# Fitting a helical minibinder to UbiX

The binder covered a patch of the flavin prenyltransferase UbiX, from Eubacteriales, made up of one helix, a short strand and the proline-rich loops on either side. Leucines, valines and prolines made much of this surface hydrophobic, with a few charged side chains among them. The 65-residue minibinder met it with two helices and their connecting loop.

Target sequence: MANRRLIVGVSGASGAPVTIELLQQLQTEKDLEVHLICSKWGLATLEHEAGVTRQDLEGLCTRAYDEEDRGAAPASGSFSAVGMAVVPCSMKTLAGIVSGYSDSLLLRAADVTLKERRPLVLMPRECPLSTLHLRYLTAVSELGAVVVPPVPAWYDHPRTMEVVNRQIAARIVRMLPLGRQLPWEWRGLS

Starting binder sequence: SVEPKRQLLRFFEEMMREFRRQLRNGSPEMTEEDLRQSLRQTQHVYDELAPEVAALEEEERRRRQ

In silico complex, binder last:
């Protein structure tokens, strides 16, 4: 029985509690390896916002990678992954994906994911949004990546930030190719 | 496939809804001016994208007949 692999990238943007919820929810998926790439700024943000260390992250995934290790397995097209999520996705990371400037393991893995036509799901986080950022979001969508907003379902009246973060993470999980038909492949109009 | 652009359109809709909510309720991260500017710019890009998505959806519907 071969395990499926999912790449999760973490960049330096607000939203670390969503990242933690996502990793925790992914642990409930059977036969799934989670390969985590955390940028230097992503790790700093996780520590600042959530008090989570590198060692804590290693307990939440199958393998954690240094962003500077550009020769690591996730950089190769032969690394069999079902897809990739970047949560949170900073505008620097978004610009790197759009331009194809793959100077880190995270950006290389995203580039490979797009080139191999595997699902790429991004949760962009930036305040305020500029016209340049909006154009990057448009460009990455044209490349085939799917963007997920960092907003909860307010109509469910979430009472705590923990519930908010859990809802956002659950939405991201539903967008990943984990044994259900992907929304963009399942809809009758595509 | 039109699906990534359809999801982008929904992303913009949800972001604009959130900006309006923050205008009513306050924001820990953005001033009222930042929110109004973000809302205007997002609305502008949304208005450009929506007809494109509608045309692509119509084209896909025709191919399935």

All structures and binding outcomes described here were computed rather than measured. Each mutant was built from and compared with the parent sequence, meaning the best design up to that point. Substitutions were always in the binder.

## Helix 1 along the hydrophobic patch

When F12L was put into the binder, predicted affinity fell sharply. F12 had rested against the target's L134, and the mutant could not be placed reliably on UbiX. Leucine is also hydrophobic, so the size or flat face of the ring probably mattered.

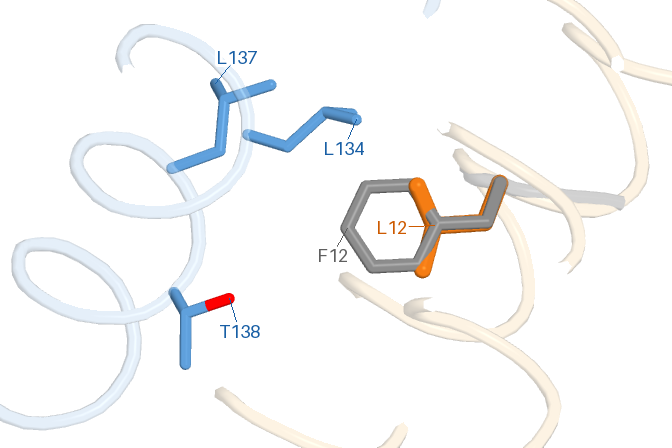
F12L overlaid on the parent's pose, with the old side chain in gray, the new one in orange and target residues L134, L137 and T138 in blue. Each close-up shows one of several predicted models, with close polar atoms joined by dashes; the text goes by what most predictions agree on, which may be fewer bonds.

Per the model, binding after L8Y/F11Y moved far below that of the parent sequence. L8 had sat among the target's L137, T138, S141 and V147, while F11 had reached its P124, L137 and V147 through P149. No dependable complex emerged. Tyrosine may have been too bulky at position 8 or its hydroxyl costly to bury at 11, but the two effects could not be separated.

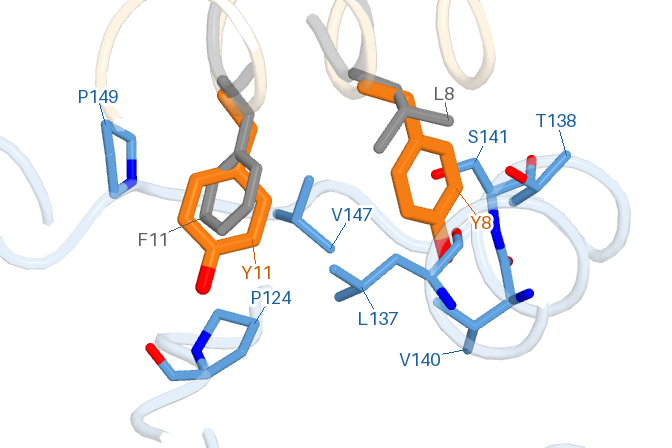
L8Y/F11Y overlaid on the parent's pose, near target residues P124, L137, S141, V147 and P149.

The E18W mutant was predicted to bind less strongly. Tryptophan kept the glutamate's contact with the target's V151 but lost its hydrogen bond to the target's W154, which also parted from binder R21. New packing by binder F11 and M15 apparently did not compensate.

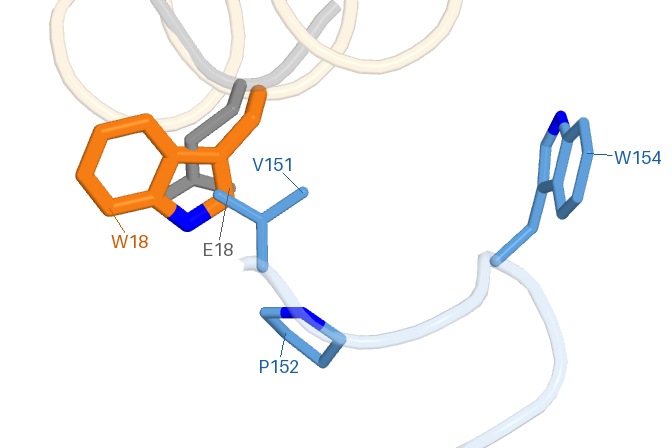
E18W beside target residues V151, P152 and W154.

Under L8I/R21Y, the modelled interface became stronger, and this mutant became the parent sequence. I8 still touched the target's L137, T138 and S141, though no longer V147, and Y21 had no consistent partner. Elsewhere, binder M15 and V45 picked up target V151 and T131, respectively. Binder P4 traded some packing for a backbone hydrogen bond to target S141, and E18 lost its hydrogen bond to target W154. The gain may have come from a small resettling of the binder, and neither substitution could be credited alone.

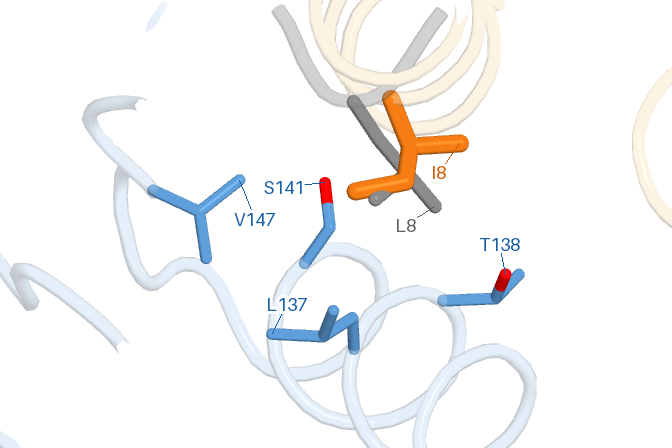
L8I among target residues L137, T138, S141 and V147.

## The two ends of helix 1

Putting Q7N/F19L into the binder caused a large drop in predicted affinity and left its placement uncertain. Q7 had hydrogen-bonded to the target's S141 and to the backbone of its A145 and V147, while F19 had leaned on target L129. Both replacements are shorter, so either might have failed to reach its partners.

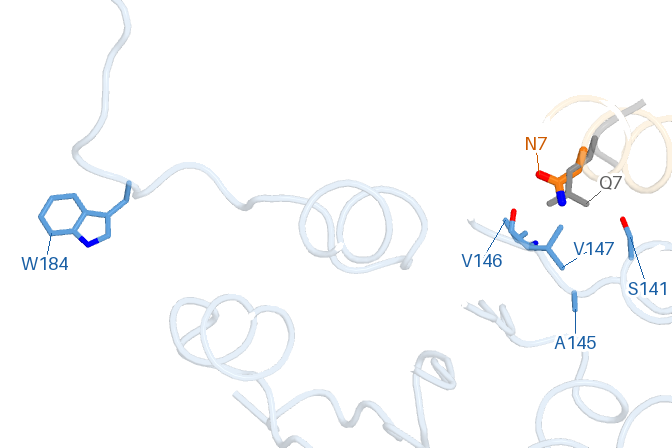
Q7N near target residues S141, A145, V146 and V147.

Computed binding moved steeply downward after E18K. The glutamate had lain against the target's V151, whereas the lysine mutant had no well-defined binding mode. Together with E18W, this suggested that a negative charge was useful here, with reversal costing more than removal.

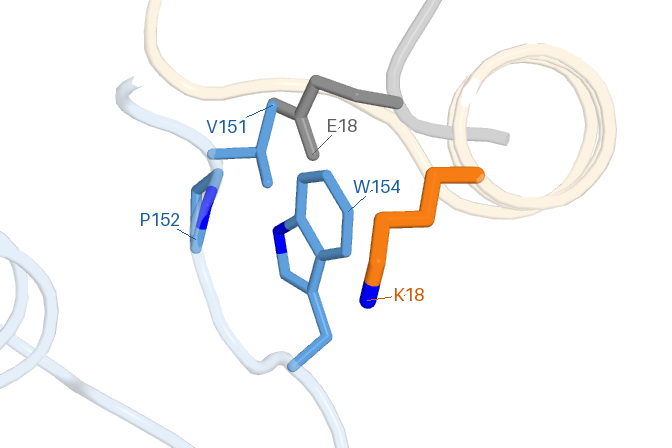
E18K beside target residues V151, P152 and W154.

The E3D/I8Q mutant was expected to bind far less strongly, and its position on UbiX was unresolved. E3 had lacked a lasting contact, while I8 had nestled against the target helix at L137, T138 and S141. A polar amide in that largely nonpolar site was the likelier cause, although I8Q was not tested alone.

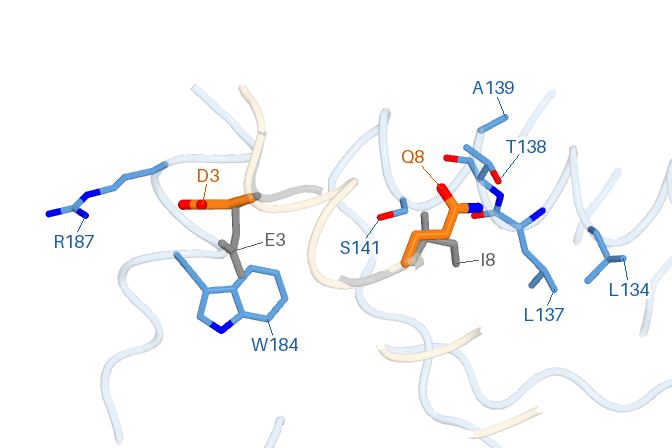
E3D/I8Q overlaid on the parent's pose, near target residues L137, T138, S141, W184 and R187.

## Around the target's L129 loop and the adjoining helix

Under S38M, the predicted interface became much weaker. S38, on binder helix 2, had formed a hydrogen bond with the backbone of the target's L129. Methionine has no hydroxyl and needs more room, which may explain why no convincing complex formed in the model.

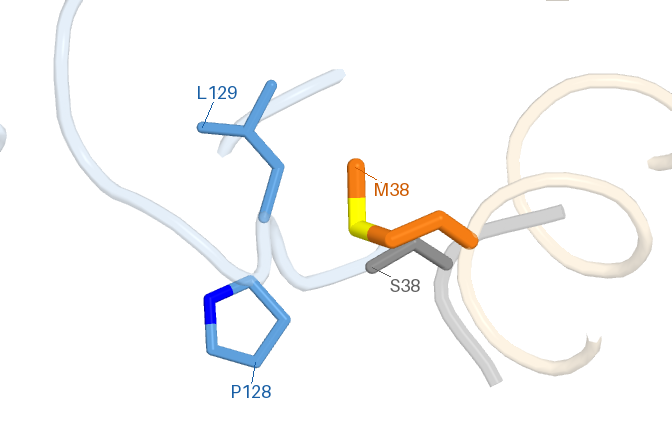
S38M next to target residues P128 and L129.

When P4E/Q37M went into the binder, computed affinity fell a long way, and the mutant could not be positioned with confidence. P4 had touched the target's E142 and made a backbone hydrogen bond to its S141, while Q37 had only grazed target P128 and L129. A glutamate at position 4 could have been repelled by E142, though the methionine may also have contributed.

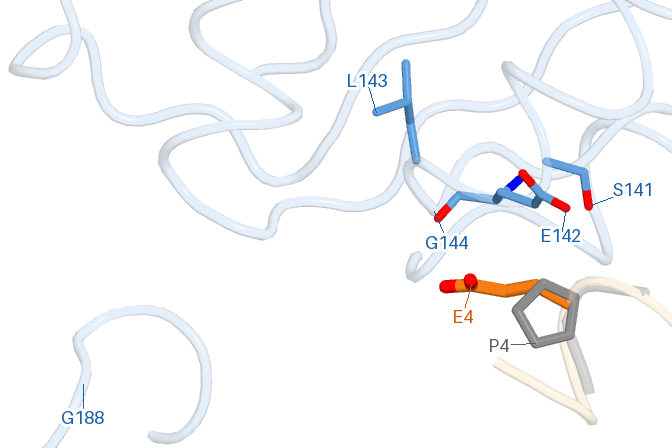
P4E near target residues S141, E142 and G144.

Per the model, binding moved upward after M15W/Q41N, and both substitutions were carried forward. M15 had lain along the target's P149, P150 and V151. The larger tryptophan spanned target P124, L129, L137 and P150, linking both loops with the helix. On helix 2, Q41 had hydrogen-bonded to target T131, whereas N41 packed against it and bonded to the backbone of target L129. Binder Y21, D34 and S38 also gained contacts. Broader hydrophobic coverage, the new hydrogen bond or both could have produced the improvement.

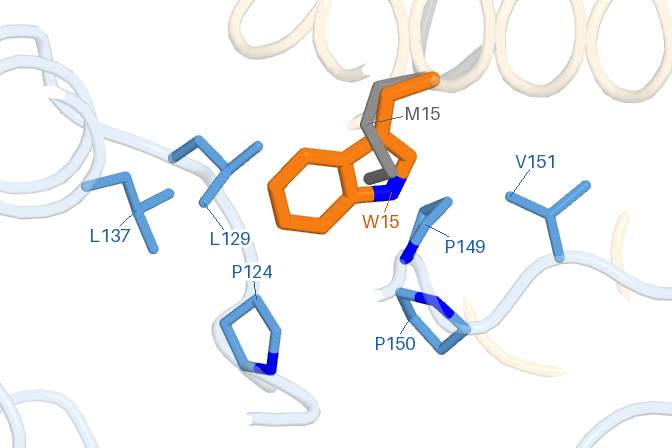
M15W among target residues P124, L129, L137, P149, P150 and V151.

## Acidic residues on the binder

The E14H/E29I mutant was predicted to bind much less strongly. E14 had formed a salt bridge with the target's R171, and E29, in the binder's loop, another with target R125. Both disappeared: H14 retained only target P149, and I29 merely brushed R125. Binder F11 also lost target P124 and L137. Removing two charge pairs at once plausibly accounted for much of the damage.

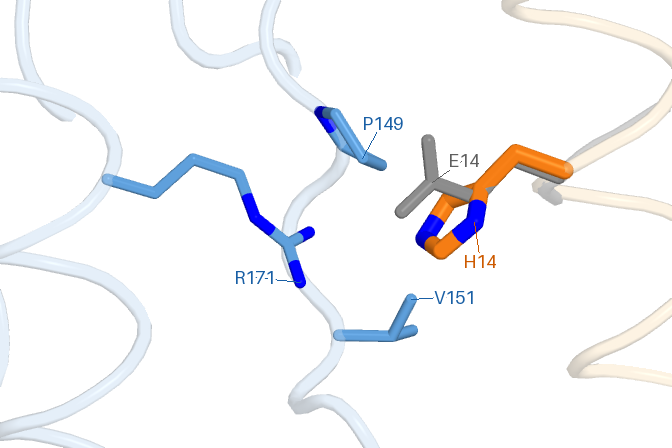
E14H near target residues P149, V151 and R171.

Under E14I/D34E, the modelled interface became weaker. I14 could not pair with the target's R171 and scarcely reached its V151. E34 kept target P128 but lost C127, and binder F11 again slipped off target L137. Both mutants lacking E14 had fared badly, which pointed to its salt bridge, although each carried a second substitution.

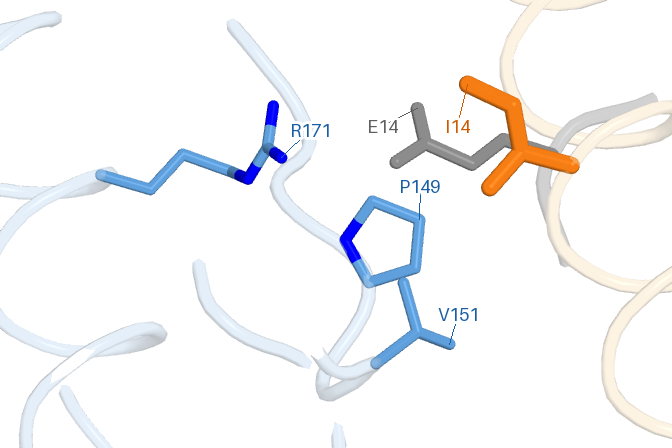
E14I near target residues P149, V151 and R171.

## The middle of helix 1

When F11I was introduced, predicted affinity rose, and the mutant became the parent sequence. Phenylalanine had touched the target's P124, L137, V147, V148 and P149, yet isoleucine kept only P149, so its own contacts did not explain the gain. Nearby, however, binder I8, W15 and E18 acquired target V147, V151 and P152, respectively, while a few other contacts lapsed. Since W15 already covered target P124 and L137, a smaller neighbor may have let the helix sit more comfortably.

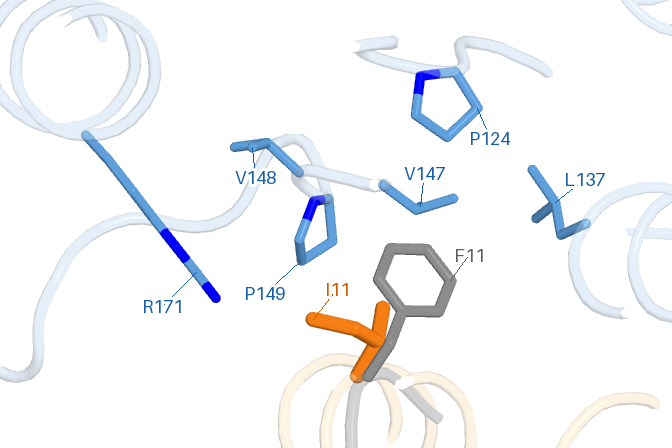
F11I among target residues P124, L137, V147, V148 and P149.

Computed binding after I11L/F12I moved far downward. L11 touched the target's V147 as well as P149, but I12 was left almost out of contact with target L134. Binder W15 picked up L134 while giving up target P124 and P150. The result echoed F12L and suggested that a smaller aliphatic side chain could not replace the ring, though I11L may have shared the blame.

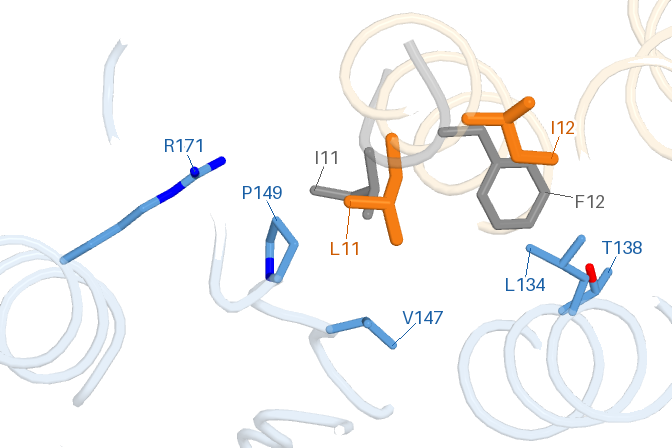
I11L/F12I near target residues L134, T138, V147 and P149.

The W15M/N41H mutant was expected to bind far more weakly, and it had no trustworthy placement. W15 had by then covered the target's P124, L129, L137, P149, P150 and V151. N41 had bonded to the backbone of target L129 and touched S130 and T131 beside it. Methionine had been tolerated at position 15 alongside F11, so the absence of both rings may have left the interface underfilled. Histidine could equally have disrupted the hydrogen bond.

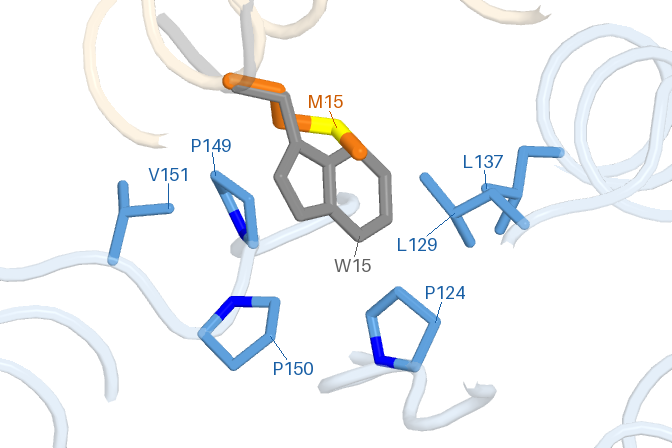
W15M overlaid on the parent's pose, among target residues P124, L129, L137, P149, P150 and V151.

## The whole interface

The best design was L8I/F11I/M15W/R21Y/Q41N, which was predicted to bind far better than the starting binder.

Final binder sequence: SVEPKRQILRIFEEWMREFRYQLRNGSPEMTEEDLRQSLRNTQHVYDELAPEVAALEEEERRRRQ

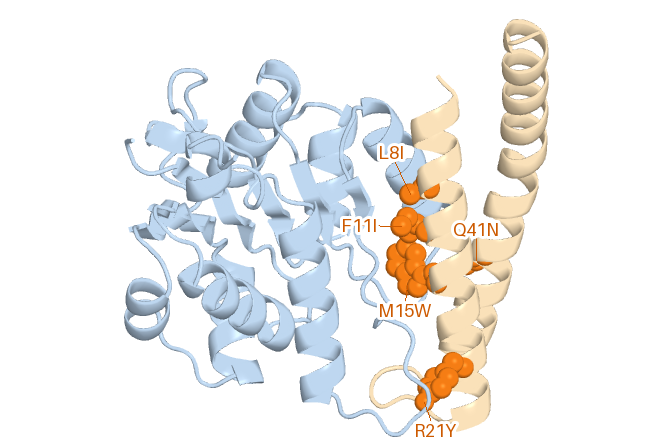
The final complex, with the target in pale blue, the binder in pale orange and the side chains that differ from the start as orange spheres.

The predictions favored a well-fitted hydrophobic face on binder helix 1: isoleucine at 8 against the target helix, phenylalanine at 12 on target L134, and tryptophan at 15 bridging the loops, with F19 on target L129. With W15 present, isoleucine suited position 11 better than phenylalanine, so more bulk was not always preferred.

Around that face, they favored binder glutamates at 14, 18 and 29, which in the final design paired with the target's R171, R159 and R125, respectively. On helix 2, they favored the small polar S38 and N41, both hydrogen-bonded to the backbone of target L129.

The clearest things to avoid, from single substitutions, were leucine at 12, lysine or tryptophan at 18, and methionine at 38. Less directly, the double mutants argued against tyrosine or glutamine at 8, shorter side chains at 7 and 19, an acid at 4, and the loss of the salt bridges at 14 and 29.